# Pairing a minibinder with a strand of an SmpA/OmlA domain

An exposed β-strand offers backbone hydrogen bonds that water can supply as readily as a protein can. A binder must replace that water while fitting its side chains to the surrounding surface. On this target, a lipoprotein SmpA/OmlA domain-containing protein from candidate-phyla bacteria, that surface includes loops and a short helix, with nonpolar and charged groups side by side. All structures and binding effects described here come from computation, not experiment.

Target sequence: MTMRRHPVLLALAVLAATACALHPGRMFPSPEPGEITVNTTDKGALVRMFGEPYQVGLDSGDQTWRWFYAEYGVRGEASKDLTVRFNPNGTVKSYSFSSNFPDDMKRLR

Starting minibinder, 85 residues: SDHEDPWEVLIRLLRRAVRAYEGSSKDEPVRLETELDGTRTEVVINPNGAVLLTMRTPRVTVHMFGYSSPAEALRALPEAAEADR

Structure prediction before any mutation:
């Protein structure tokens, strides 16, 4: 079986893959300062604030959730990352947010 | 010199804030901020020990962290700084 008998289908597949690579992750709203309250904010609140996490995992026995979104553009790359570590009861133990999106810099003056 | 790595500025501010917190009555938040070379940093330690750190550099990068205690912040922030480098 040769994969080259349908060049239009192959070209469409390449274009689709290229589009996905331009916007890695999934868009999510950026947190405001103080919006996430350590030891109080829980998983349900985080889903309401940011939507479903992009990745879930474990780190040293603690459950972690991560939201990640990036764009490529004429002025370079922009990305943002919110990673949350949970207490055993499902509240936020700690979090880290970073962004170089211009709107985030404006809001956090 | 005064041309320090923005992460080192934030870590130094955190250490100062922790010292102020340890010596305080803990009735009010400890809030320290500084601006150096266009980088703004802020550390808030609430009476219950929760820590909020914010850093914004001239190159339109913002970082925000929340930790459950000053001890956790002191342990974790240098690791976050190394991961960013």
């Amino acid at each position: 079986m040769t994969m080259r008998r349908h060049p239009v289908l192959l070209a469409l597949a390449v274009l689709a893959a290229t589009a996905c690579a331009l916007h890695p992750g999934r868009m999510f709203p950026s947190p405001e300062p103080g919006e996430i309250t350590v030891n109080t904010t829980d998983k349900g609140a985080l889903v309401r604030m940011f939507g479903e996490p992009y990745q879930v995992g474990l780190d040293s026995g603690d459950q972690t959730w991560r939201w990640f979104y990036a764009e490529y553009g004429v002025r370079g790359e922009a990305s943002k990352d919110l990673t949350v570590r949970f207490n055993p009861n499902g509240t936020v133990k700690s979090y880290s947010f970073s962004s170089n999106f211009p709107d985030d810099m404006k809001r956090l003056r | 010199s005064d041309h320090e790595d923005p992460w080192e500025v934030l870590i130094r501010l955190l250490r100062r804030a922790v010292r102020a917190y340890e010596g305080s009555s803990k009735d009010e938040p400890v809030r320290l901020e500084t601006e150096l070379d266009g980088t703004r940093t802020e550390v808030v330690i609430n009476p219950n020990g929760a820590v909020l750190l914010t850093m914004r550099t001239p190159r339109v990068t913002v970082h925000m962290f929340g930790y459950s205690s000053p001890a956790e912040a002191l342990r974790a922030l240098p690791e976050a700084a190394e991961a960013d480098r």

The binder's fourth strand pairs with the target strand running from Lys93 to Ser99. Binder Val62, Met64 and Gly66 form backbone hydrogen bonds with target Ser99, Phe97 and Tyr95, respectively. Each step makes one swap in the current lead, the best binder so far.

## Step 1: M64G

At first pass, M64G seems binding-neutral in the prediction. Binder Met64 lies against target Pro31, Pro33 and Phe97. Glycine gives up this packing but keeps the backbone bond to Phe97, while binder Ser68 gains a backbone bond to target Lys93, which may compensate. Methionine stays.

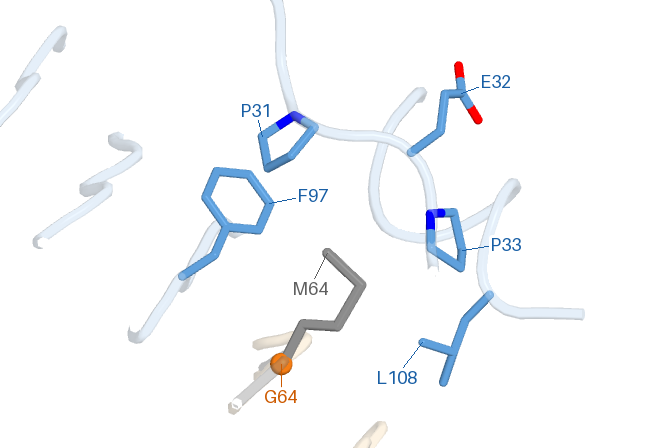
M64G beside target Pro31, Pro33 and Phe97, with the old side chain in gray, the new in orange and target residues in blue. These views use one predicted model apiece and draw its polar contacts as dashes; the discussion ignores those that don't recur across predictions.

## Step 2: G66Q

When G66Q is introduced into the current lead, predicted binding is weakened. Binder Gly66 pairs with the backbone of target Tyr95, but the glutamine variant cannot be placed reliably. Lack of room for a side chain is one possible cause. Glycine is retained.

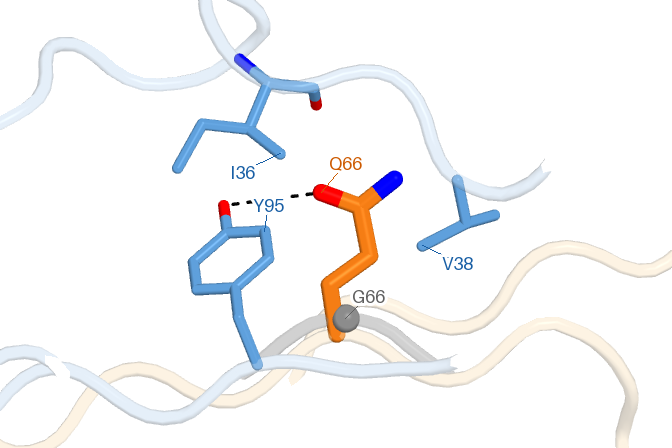
G66Q with target Ile36, Val38 and Tyr95.

## Step 3: R56K

Variant R56K is predicted to be affinity-preserving. From the binder's third strand, either side chain hydrogen-bonds to the backbone of target Met105 and rests against Met105 and Arg109, suggesting that either long, flexible donor serves. Binder Arg40 also comes near the like charge of target Arg109. The lead is unchanged.

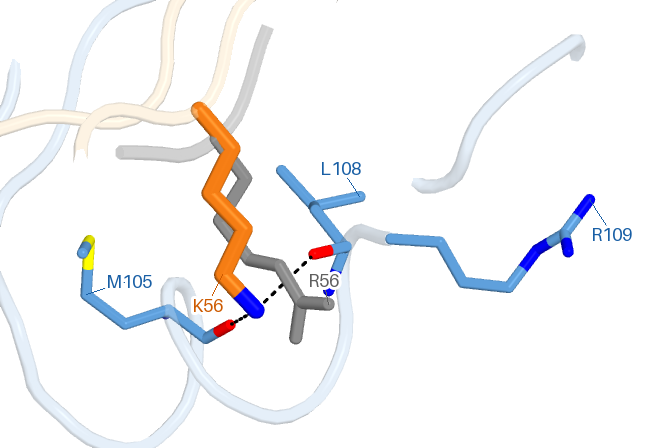
R56K with target Met105, Leu108 and Arg109.

## Step 4: V62Y

V62Y merits a look because it greatly improves predicted binding. Binder Val62 touches target Ser99, Asp104, Met105 and Leu108. Tyrosine keeps the backbone bond to Ser99 and extends the packing to Phe97 and Arg107, so its ring probably fills the space between the target's strand and helix more completely. Binder Arg40 and Arg56 also gain contact with target Leu108, and Arg40 with target Arg109. The swap is carried forward.

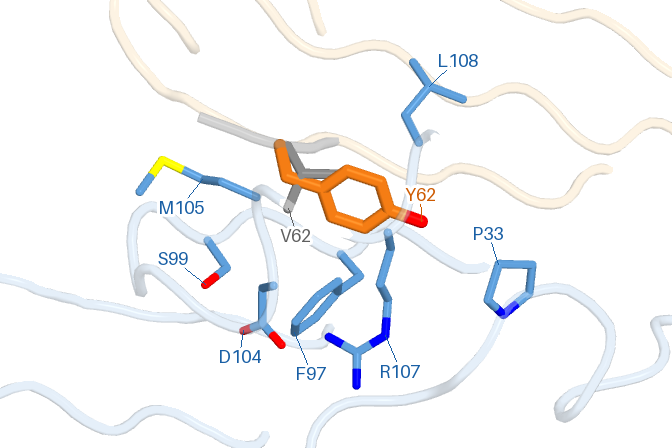
V62Y with target Phe97, Ser99, Asp104, Met105, Arg107 and Leu108.

## Step 5: R40P

With R40P, the binder's computed affinity falls. Arg40, on the binder's second strand, lies along target Leu108 and Arg109 and hydrogen-bonds to the Leu108 backbone. Proline retains only the packing against Leu108. It also lacks a backbone NH, which may unsettle the binder's sheet. Arginine stays.

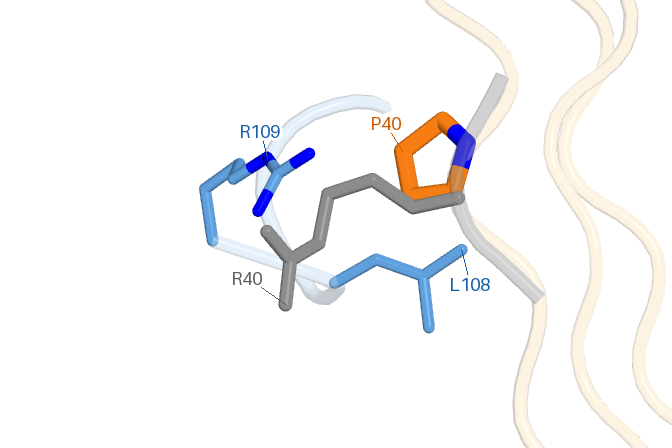
R40P with target Leu108 and Arg109.

## Step 6: D37R

A quick reading of D37R suggests little change in predicted binding. Neither residue makes a lasting target contact from this binder loop, which may be why the charge reversal is tolerated, even though binder Arg40 loses its packing against target Arg109. The swap is not kept.

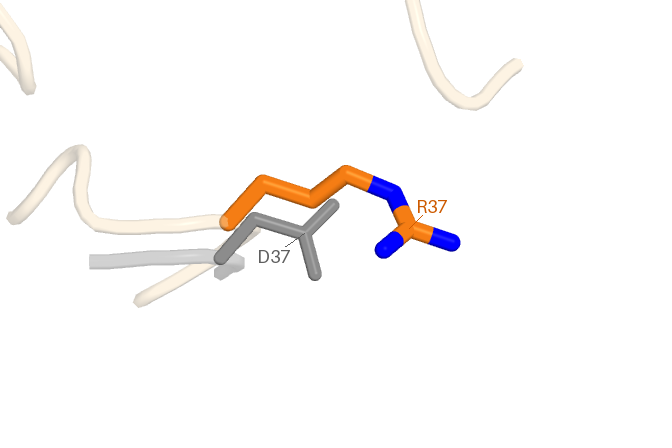
D37R, with no target residue near enough to be drawn.

## Step 7: Y67K

When Y67K enters the current lead, modelled binding is greatly weakened. Tyr67, on the binder's fourth strand, rests on target Ser94, whereas lysine only grazes Val38 and Ser94. The binder shifts, and its Ser68 loses a hydrogen bond to target Asn39. The flat ring may steady this end of the pairing, and it stays.

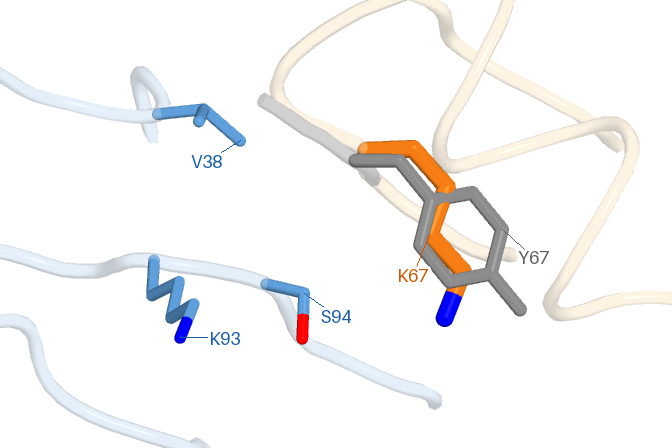
Y67K with target Val38, Lys93 and Ser94.

## Step 8: M64W

Variant M64W is computed to be strongly affinity-lowering. In the current lead, binder Met64 contacts target Pro31, Glu32, Pro33, Tyr95 and Phe97. Tryptophan keeps Pro33, Phe97 and the backbone bond, but trades the rest for Leu108. Binder Arg40 and Arg56 lose their packing against that leucine, and Arg56 nears the like charge of target Arg109. The rigid indole appears to disturb its neighbours, and the swap is dropped.

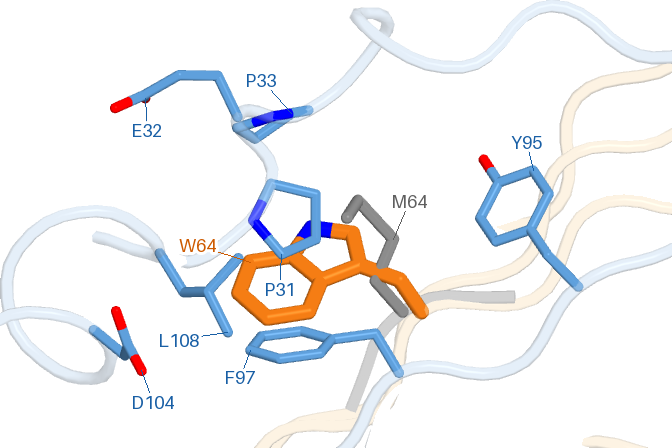
M64W with target Pro31, Pro33, Tyr95, Phe97 and Leu108.

## Step 9: L52W

L52W merits a look because it impairs predicted binding. Leu52, on the binder's third strand, only brushes target Pro33, Gly34 and Tyr95. Tryptophan settles against Pro33, but binder Arg40, Arg56 and Ser68 lose contacts with target Arg109, Leu108 and Asn39, respectively. These losses seem to outweigh the local gain. Leucine stays.

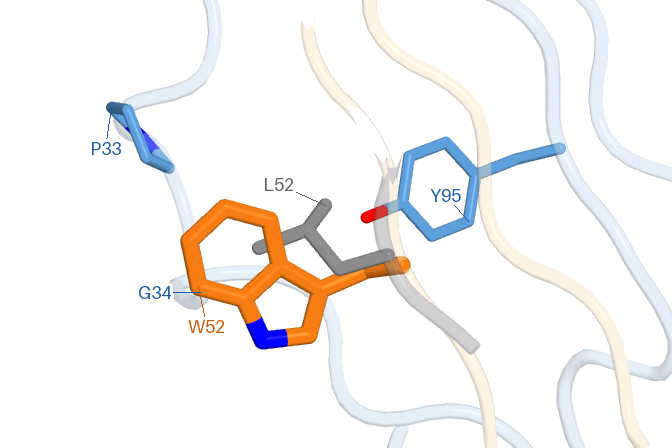
L52W with target Pro33, Gly34 and Tyr95.

## Step 10: T54R

With T54R, predicted affinity for the target rises. Thr54, on the binder's third strand, scarcely reaches target Leu108. Arginine lies against target Pro33 and Leu108 and hydrogen-bonds to the Arg107 backbone. A long aliphatic stem with a donor at its tip plausibly suits this mixed surface, although binder Met64 loses its packing against target Phe97. The swap is carried forward.

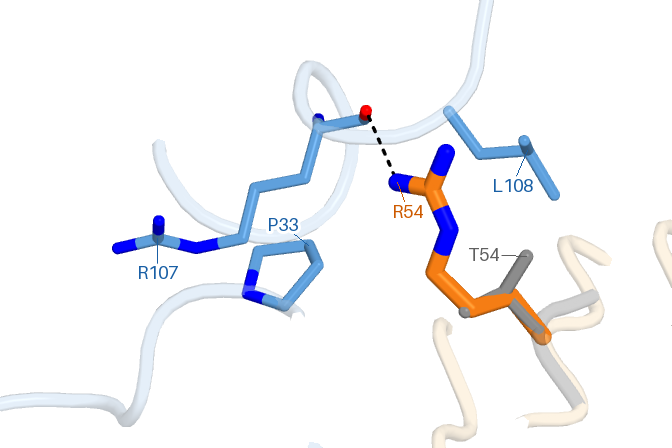
T54R with target Pro33, Arg107 and Leu108.

## Step 11: L52Y

At first pass, L52Y seems to leave computed binding about the same. Where binder Leu52 skims target Pro33 and Tyr95, tyrosine packs against Val38 and Tyr95 and hydrogen-bonds to the Val38 backbone. Binder Met64 and Ser68 gain contacts too. Why these additions bring no benefit is unclear, and the lead keeps leucine.

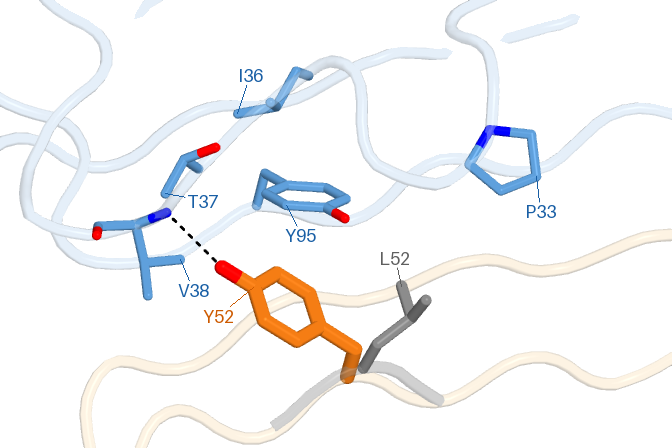
L52Y with target Pro33, Val38 and Tyr95.

## Step 12: Y62I

When Y62I is introduced, predicted binding is sharply weakened. Isoleucine preserves the backbone bond to target Ser99 and the packing against Met105 and Leu108, but loses Phe97, Asp104 and Arg107. Binder Arg40 and Arg54 also lose packing, though Met64 gains some. Like valine, this β-branched residue seems too short to span the site. Tyrosine stays.

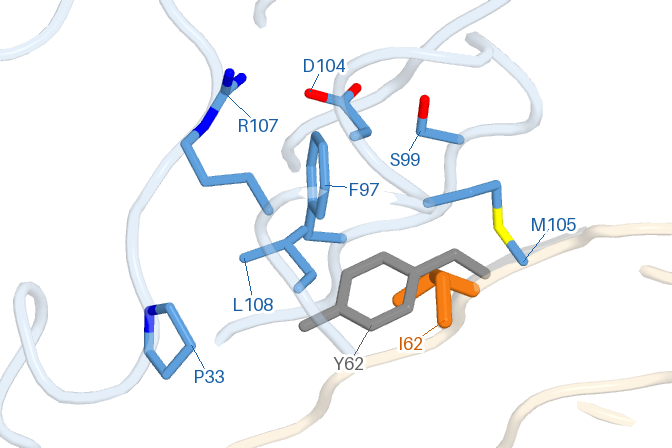
Y62I with target Phe97, Asp104, Met105, Arg107 and Leu108.

## Step 13: M64N

Variant M64N is modelled as affinity-lowering. Asparagine hydrogen-bonds to target Tyr95 and touches Tyr95 and Phe97, but gives up methionine's contacts with the target loop from Pro31 to Pro33. Since glycine is tolerated in the starting design, lost packing may not be the whole cause; stripping water from an amide could also cost. Methionine is retained.

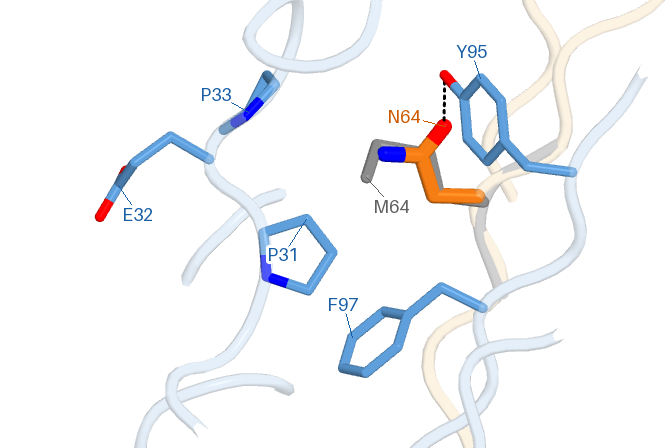
M64N with target Pro31, Glu32, Pro33, Tyr95 and Phe97.

## Step 14: Y67Q

Y67Q deserves attention because it impairs computed binding. Glutamine replaces the ring's packing against target Ser94 with glancing contacts to Val38, Lys93 and Ser94, and binder His63 loses its packing against target Ser98. As with lysine, the bond from binder Ser68 to target Asn39 disappears, supporting a steadying role for tyrosine. The swap is dropped.

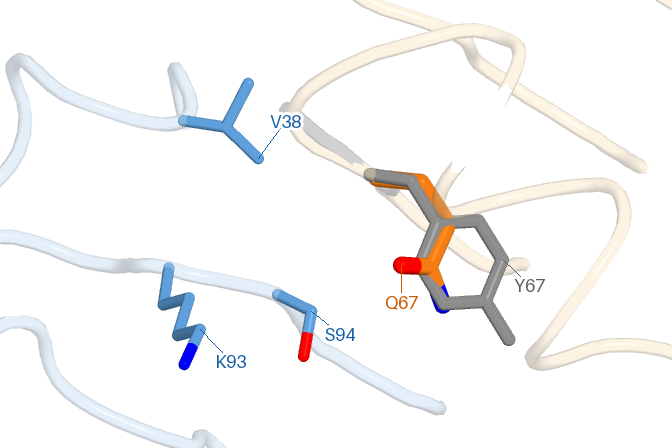
Y67Q with target Val38, Lys93 and Ser94.

## Step 15: R40K

With R40K, expected affinity stays about where it was. Binder Arg40 now rests on target Leu108 and Arg109 and hydrogen-bonds to the Arg109 backbone, while lysine keeps only the Leu108 contact. The hydrogen bond thus looks dispensable, and proline's penalty more likely reflects its shape or backbone. The lead is unchanged.

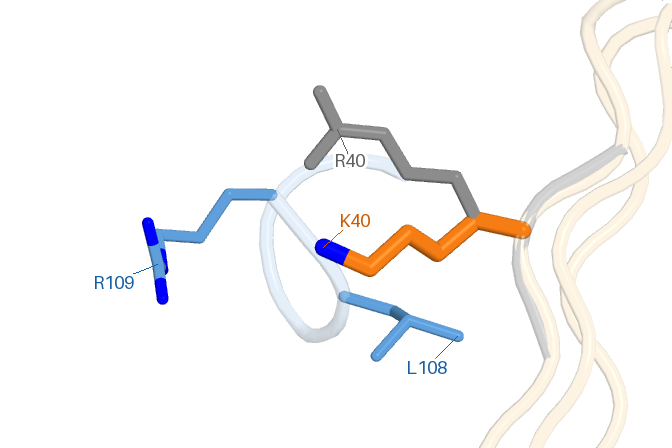
R40K with target Leu108 and Arg109.

## Step 16: V60G

On a quick reading, V60G seems to help predicted binding greatly. On the binder's fourth strand, valine and glycine alike make only marginal contact with target Ser99, Asn100 and Met105, so the contacts do not explain the gain. Added backbone freedom is one untested possibility. The swap is carried forward.

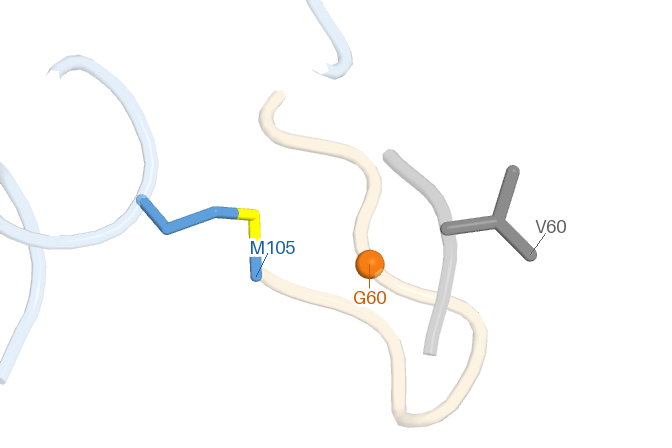
V60G with target Met105.

## What the target asks of a binder

The best design overall combines T54R, V60G and V62Y. Its interface is modelled with confidence, and it is predicted to bind far better than the start.

Final sequence: SDHEDPWEVLIRLLRRAVRAYEGSSKDEPVRLETELDGTRTEVVINPNGAVLLRMRTPRGTYHMFGYSSPAEALRALPEAAEADR

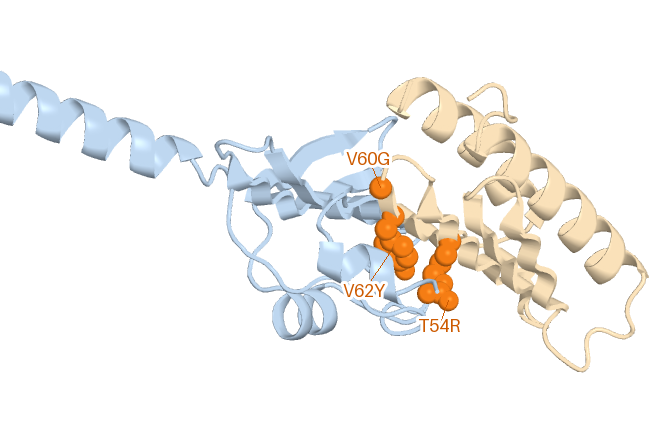
The final complex, with the target in pale blue, the binder in pale orange and the side chains changed from the start as orange spheres.

The predictions favor a binder strand that pairs through positions 62, 64 and 66 with target Ser99, Phe97 and Tyr95. Along this strand they prefer tyrosine at 62 to span the target's strand and helix, tyrosine at 67 against target Ser94, and glycine at 60 and 66. Flexible methionine suits 64, although glycine does about as well in the starting design. On the neighbouring binder strands, long side chains reach the region around target Leu108: arginine at 54, and arginine or lysine at 40 and 56.

The predictions disfavor binders with valine or isoleucine at 62, tryptophan at 52 or 64, asparagine at 64, glutamine at 66, lysine or glutamine at 67, or proline at 40.